# Designing a minibinder for a Methanolobus histidine kinase

An arginine stands out among the leucines on the helical side of this binding site, part of a histidine kinase from Methanolobus. Beside it lie strands rich in isoleucine, valine and aromatic residues. All structures and binding effects here are computed estimates that only experiments could confirm.

Target sequence, possibly a single domain: MRETENAELECALKQKDVLEILELRVKALEMLLDNSGIIAFIRKENGKVEFVSSSIEELGYKTEDFSSGKVNFKELVHPDDLDRVVLELKENALEGAAGLSQKYRIRTKKEHVRTVEEKTTFIRDENGIVAYIVGILTDITDN

Starting binder, 76 residues: SEKPLYEMAVAYLMLKVLRANVIKDEEFEKIIDEKLKEAEEEKKKPRKNPEEYLESAEFIIDLADEVIAEIIKRLQ

Predicted structure:
């Protein structure tokens, strides 16, 4: 199974088909994330999710809940932490920071509370405006 | 304009995931760390015009592709 998937990826990379290159990168990312159990997002500053790893399903959410816009990233954040998390993100975005690390609580779909550490990288456009936010969440509830 | 930025976001996430999820191989970890450092330095370069910004995005995307190719070689 893994040897077949690796051979498929290698073949696509060597061919460098322009029409399929982004799709192959996203598929490789999905495979790596599925094997790792890492919860990761690519999102806009307003909380719209452009990509989320399938490991989000361990928290009871479907990936399509986020991609369709039914669930905004801010809805994941515990209400008591939301204002602080948003303010810290906004301040670092405005200051031109490359990223930040945040610890905050989230609610699973079944309303259980987990504590996470998010390590965030900002992707900025030519004017320095945040275009995308890349975040990896680590559950630290039992640490 | 936004498509190259999204591709850059994907490349950054791939590099971070590969660093966290890589085969326990000290030489490979160094390669990934070097590529991440190159990506961060390229991201910090001052913008001069849209063409140079696109070139920087393509450079960072190529770094991620190089790491993927190296993984494929080591799995063979």
């Amino acid at each position: 199974m893994r040897e077949t998937e690796n051979a498929e990826l290698e073949c696509a990379l060597k061919q460098k088909d322009v029409l399929e290159i982004l799709e192959l990168r996203v598929k490789a990312l999905e495979m790596l994330l599925d094997n790792s159990g890492i919860i990761a997002f690519i999102r806009k500053e307003n909380g719209k999710v452009e990509f989320v790893s399938s490991s989000i399903e361990e928290l009871g959410y479907k990936t399509e809940d986020f991609s369709s816009g039914k669930v905004n990233f801010k809805e994941l954040v515990h209400p008591d932490d939301l204002d602080r998390v948003v303010l810290e993100l906004k301040e670092n975005a405005l200051e031109g920071a490359a990223g930040l690390s945040q610890k905050y609580r989230i609610r699973t779909k079944k309303e259980h509370v987990r504590t996470v550490e998010e390590k965030t990288t900002f992707i900025r456009d030519e004017n320095g405006i945040v275009a995308y936010i890349v975040g990896i969440l680590t559950d630290i509830t039992d640490n | 304009s936004e498509k190259p930025l999204y591709e850059m976001a994907v490349a950054y996430l791939m590099l971070k995931v590969l660093r966290a999820n890589v085969i326990k191989d000290e030489e490979f970890e160094k390669i990934i760390d070097e590529k991440l450092k190159e990506a961060e330095e390229e991201k910090k370069k001052p913008r001069k015009n849209p063409e140079e910004y696109l070139e920087s995005a393509e450079f960072i995307i190529d770094l991620a592709d190089e790491v993927i190719a190296e993984i494929i070689k080591r799995l063979q």

The binder lays its first helix across the site, while its third helix reaches the target's Arg25. Each mutant is compared with the parent, the best design so far, and its swaps carry forward only where stated.

## The binder's loops and first helix

Were the binder to carry Q76H, how would it fare?

Prediction: Likely on par with the parent. Neither glutamine nor histidine at the binder's tip keeps steady contact with the target.

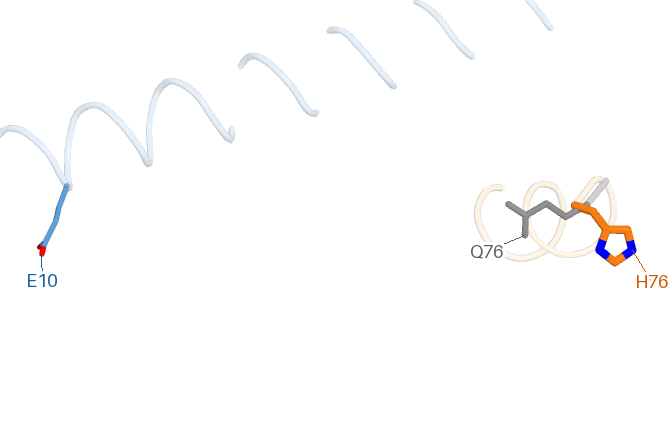
Q76H near target Glu10, with the old side chain gray, the new one orange and target residues blue. In every panel, a dashed line is a polar contact in that particular model; a bond that most other predictions lack is treated as absent in the text.

Does the A9Y mutant hold onto the target as well as the parent?

Prediction: No, it holds on less well. Binder Ala9 rests against target Ile42 and Tyr132. The mutant cannot be placed reliably, but a tyrosine ring probably needs more room than these strands allow.

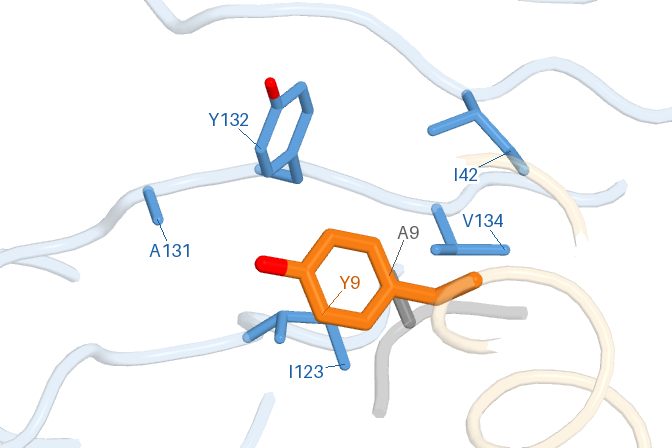
A9Y with target Ile42, Ile123, Tyr132 and Val134.

Is binding lower or higher after R47Y?

Prediction: Essentially the same. The binder's loop residue Arg47 only grazes target Glu126, so little seems lost when tyrosine makes no lasting contact.

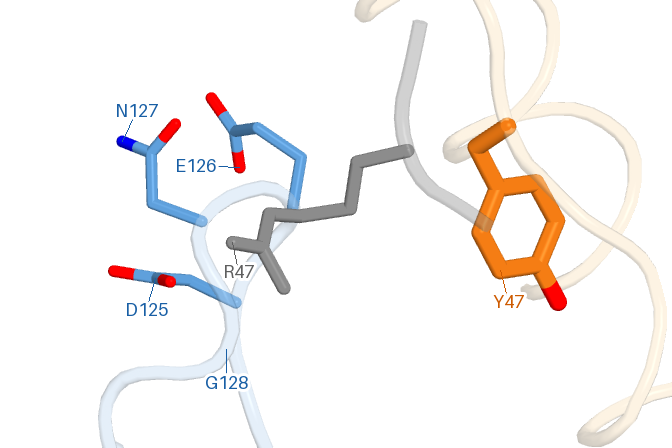
R47Y beside target Asp125 and Glu126.

Would I regret ordering A9D with M14F?

Prediction: Probably; binding gets worse. Binder Ala9 meets target Ile42 and Tyr132, and binder Met14 meets target Leu29. The mutant's placement is uncertain; a buried charge, a bulky ring or both could be responsible.

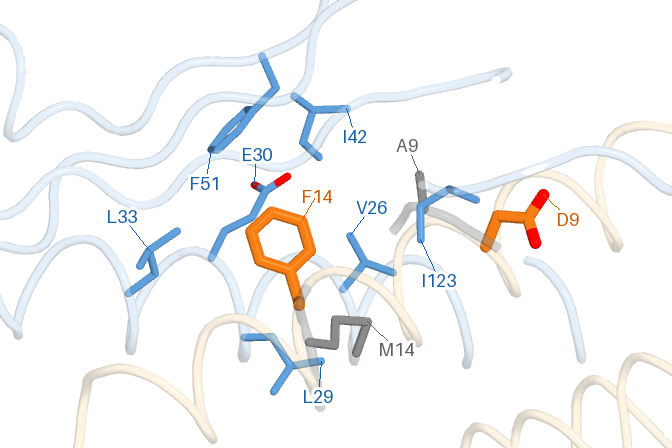
M14F and A9D with target Leu29, Leu33, Ile42 and Ile123.

How would a binder carrying M14A alone fare?

Prediction: Likely far better, and it becomes the parent. Alanine still touches target Leu29, but the binder shifts, perhaps because the shorter side chain lets the helix settle differently. Binder Lys3 gains a salt bridge to target Glu23, Tyr6 a hydrogen bond to target Glu30, and Glu7 contact with target Val26. Some contacts with target Arg25, Ile123 and Tyr132 are given up.

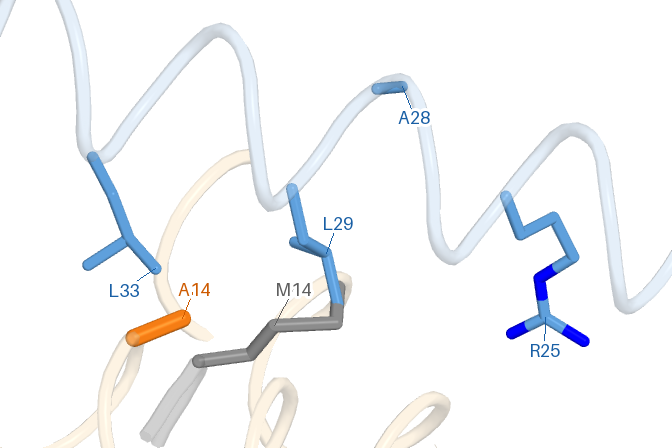
M14A with target Arg25, Ala28, Leu29 and Leu33.

## Around target Arg25 and the neighboring strands

Does D65Q preserve the parent's hold?

Prediction: Yes, about as well. Binder Asp65's salt bridge to target Arg25 becomes a hydrogen bond, and binder Tyr53 loses its hydrogen bond to target Glu126. A neutral polar partner apparently suffices here.

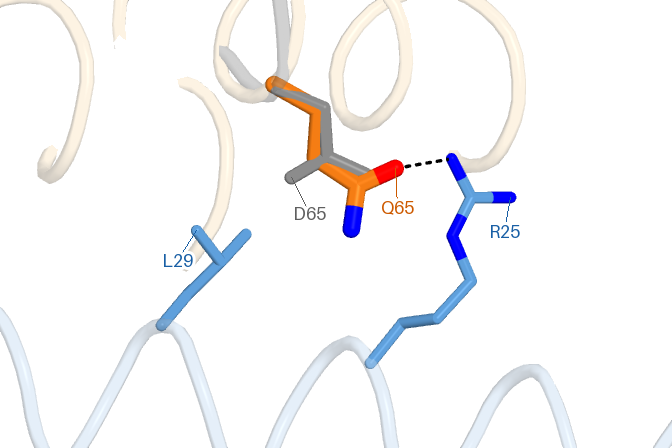
D65Q with target Arg25 and Leu29.

Is binding lower or higher after A11M with I61W?

Prediction: Much lower. Binder Ala11 skims target Leu29, while binder Ile61 nestles against target Leu22, Arg25 and Leu29. No dependable arrangement emerges for the mutant. Both swaps add bulk, so either might crowd the target's helix.

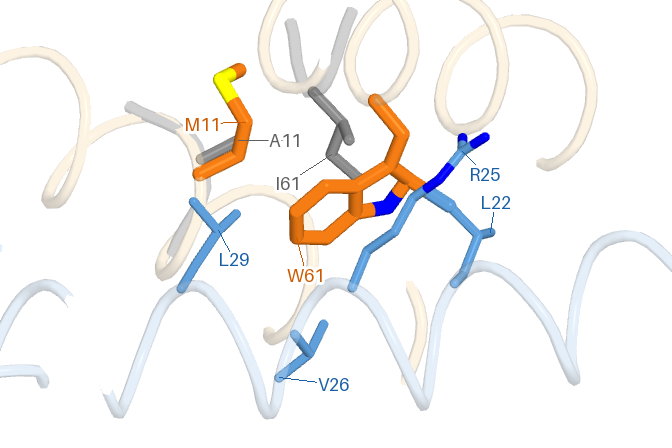
I61W and A11M with target Leu22, Arg25, Val26 and Leu29.

Is A9P a swap I'd regret ordering?

Prediction: Probably; binding gets far worse. Binder Ala9 sits against target Ile42, whereas the proline mutant's position is unresolved. Proline lacks the backbone hydrogen that helices rely on and may distort this one.

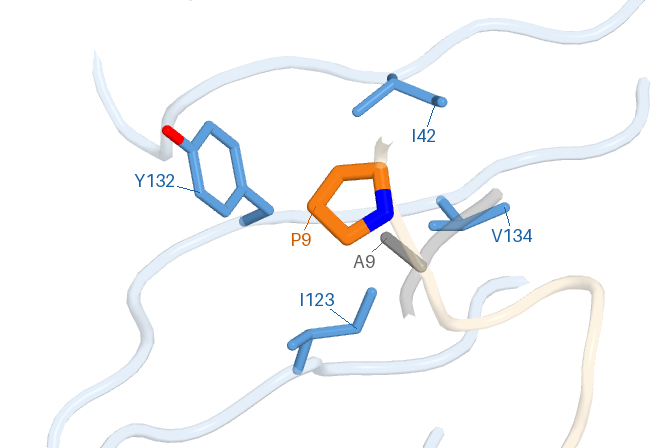
A9P with target Ile42, Ile123, Tyr132 and Val134.

Were the binder to carry V17L and E58Y, how would it compare?

Prediction: Likely far worse. At binder position 17, leucine keeps target Ile136 but trades Leu33 and Ile38 for Ala40. At position 58, tyrosine meets target Val18 instead of Leu22. The binder shifts and, despite new strand contacts, loses the links to target Glu23, Val26 and Glu30 that came with M14A. Either larger side chain could cause this.

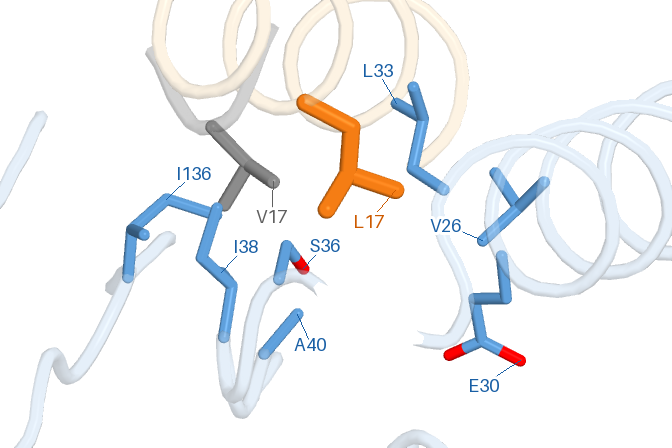
V17L with target Leu33, Ile38, Ala40 and Ile136.

Does the mutant with A9G and K48E hold on as well?

Prediction: Yes, even better, and both swaps carry forward. Binder Gly9 only brushes target Ile42, where alanine sat firmly, along with Ile123 and Val134. Binder Glu48 grazes target Glu126, where lysine had no steady partner. Binder Glu2 and Leu13 gain contact with target Tyr132 and Gly135, respectively, and binder Tyr53 exchanges a hydrogen bond to target Glu126 for one to the Arg124 backbone. Neither swap can be credited alone.

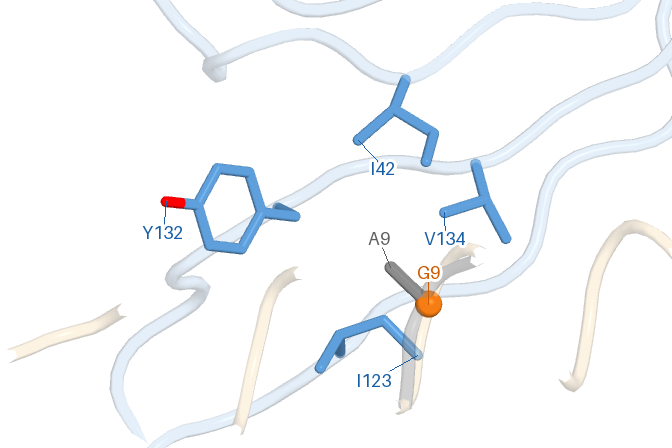
A9G with target Ile42, Ile123, Tyr132 and Val134.

Is binding lower or higher after K43M?

Prediction: Higher, making this the parent. In the binder's second helix, Lys43 lies against target Thr121 and Ile123 and hydrogen-bonds to the Phe122 backbone. Methionine loses that bond and touches only lightly, though binder Tyr12 gains target Val134. The contacts do not clearly explain the gain; removing a charge near nonpolar surface may help.

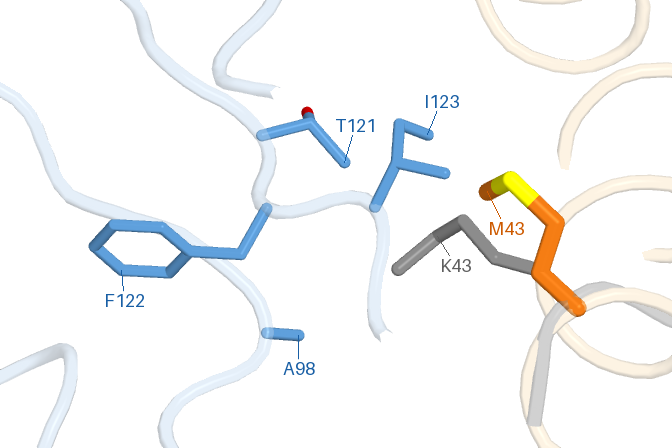
K43M with target Thr121, Phe122 and Ile123.

## The rim of the site

Would I regret ordering E7Q with N21L?

Prediction: Not really; binding is about unchanged. Binder Gln7 meets target Val26 as glutamate does. Binder position 21 trades a hydrogen bond to the target's Ser36 backbone for nonpolar contact with Ile38, possibly an even exchange.

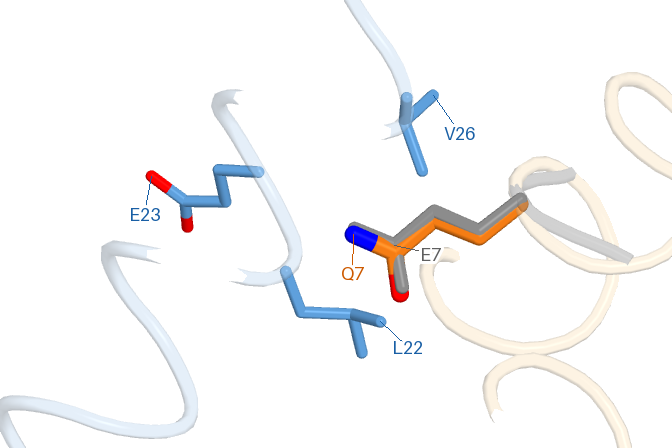
E7Q with target Leu22, Glu23 and Val26.

How would a binder carrying K16E and N21L fare?

Prediction: Likely on par with the parent. Binder Lys16 skims target Ile136, whereas glutamate forms a salt bridge with target Lys119, and binder Leu21 again meets target Ile38. Binder Tyr6 and Tyr12 lose target Phe51 and Val134, respectively, which may offset the new bridge.

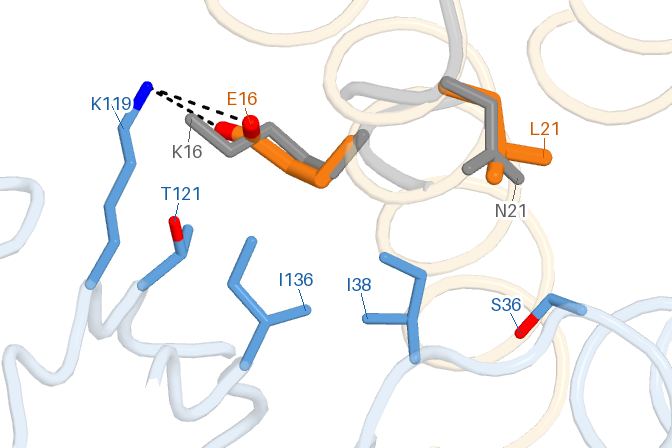
N21L and K16E with target Ser36, Ile38, Lys119 and Ile136.

Does the mutant with K37R and I61V keep its grip?

Prediction: Yes, about as well. Binder position 37 stays clear of the target either way. Binder Val61 retains isoleucine's contacts with target Leu22, Arg25 and Leu29, although binder Glu58 loses target Leu22.

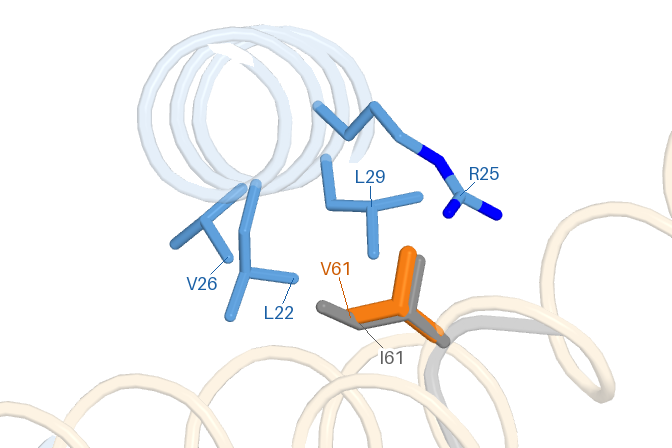
I61V with target Leu22, Arg25, Val26 and Leu29.

Is binding lower or higher after E51Q?

Prediction: Neither, essentially. Position 51, in the binder's third helix, has no steady partner with or without its charge. Binder Leu13 picks up target Ile136 to no evident benefit.

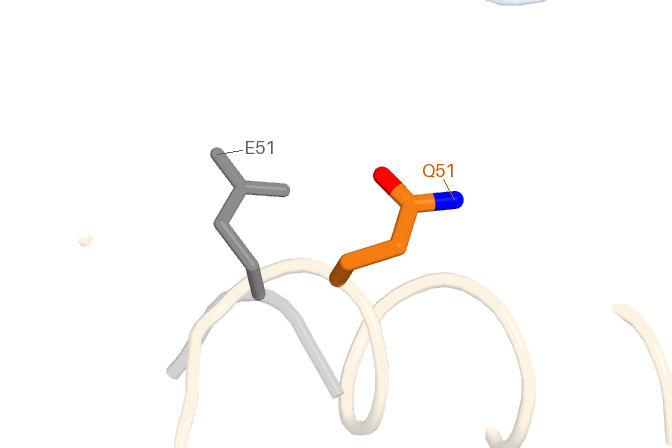
E51Q, with no target residue near enough to draw.

## The nonpolar middle of the interface

Is Y12F something I'd regret ordering?

Prediction: Not really; binding stays similar. Binder Tyr12 lies against target Thr121 and Val134, and phenylalanine keeps only Thr121. The hydroxyl appears dispensable.

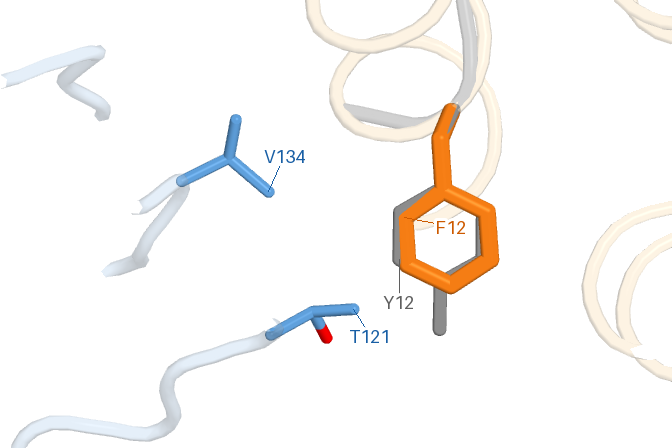
Y12F with target Thr121 and Val134.

Were the binder to carry G9A and I61V, how would it fare?

Prediction: Likely level with the parent. Binder Ala9 restores firm contact with target Ile42, and Val61 keeps isoleucine's partners. Binder Asn21 gains target Ile38, while binder Leu5 and Tyr6 shed some contacts. This suggests that glycine is not essential at position 9.

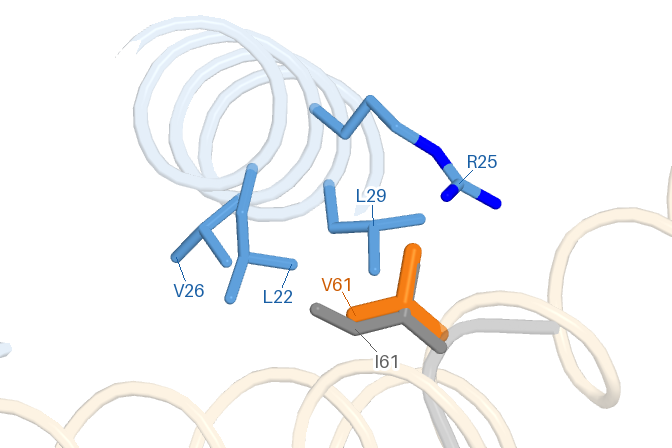
I61V among target Leu22, Arg25, Val26 and Leu29.

Does the V10L mutant hold on as well as before?

Prediction: Yes, much the same. Like binder Val10, leucine touches target Val26, Glu30 and Ile42, but it reaches Leu33 instead of Leu29. Binder Tyr12 and Ala64 lose target Val134 and Leu29, respectively. This spot seems to accept either nonpolar shape.

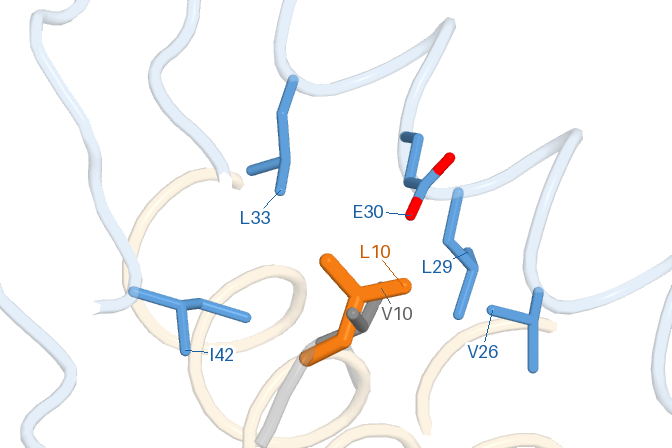
V10L with target Val26, Leu29, Glu30, Leu33 and Ile42.

Is binding lower or higher after V17T?

Prediction: Essentially the same. Threonine keeps binder Val17's contacts with target Leu33 and Ile38, and meets Ser36 instead of Ile136. Its valine-like shape and the polar loop nearby may accommodate the hydroxyl.

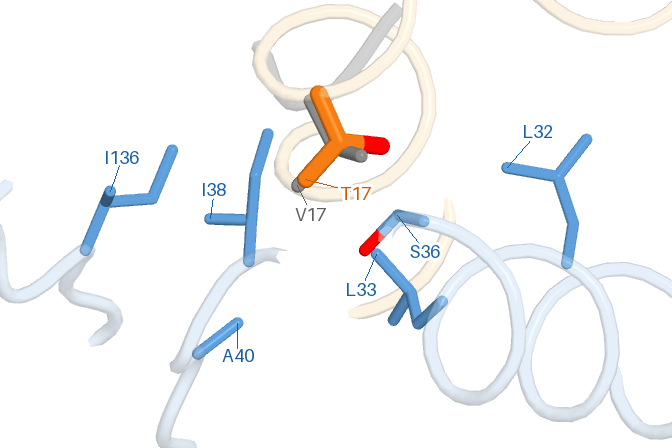
V17T with target Leu33, Ser36, Ile38 and Ile136.

## What this target wants from a binder

The best design carries A9G, M14A, K43M and K48E. It has a confidently modelled interface and is predicted to bind far better than the starting binder.

Final sequence: SEKPLYEMGVAYLALKVLRANVIKDEEFEKIIDEKLKEAEEEMKKPRENPEEYLESAEFIIDLADEVIAEIIKRLQ

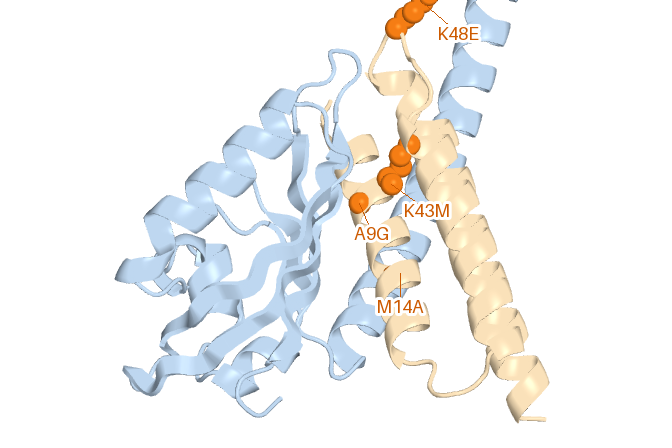
The final complex, with the target pale blue, the binder pale orange and changed side chains as orange spheres.

The predictions favor a nonpolar first-helix face. Binder Leu5, Tyr6, Val10, Leu13, Val17 and Leu18 cover the target's strands and adjoining helix, notably Leu29, Leu33, Ile42 and Tyr132. Between them, small residues fare best: alanine at binder position 14 and glycine or alanine at 9. Position 17 suits valine or threonine, and 43 prefers methionine to lysine.

Around this core, binder Glu2, Lys3 and Tyr6 pair with target Lys44, Glu23 and Glu30, respectively, and binder Tyr53 hydrogen-bonds to the target's backbone from Arg124 to Glu126. Target Arg25 is met by isoleucine or valine at binder position 61, aspartate at 62, and aspartate or glutamine at 65.

The predictions disfavor tyrosine or proline at binder position 9. They also warn against the pairs A9D with M14F, A11M with I61W, and V17L with E58Y, all of which add bulk close to the target, although the individual culprits remain unknown.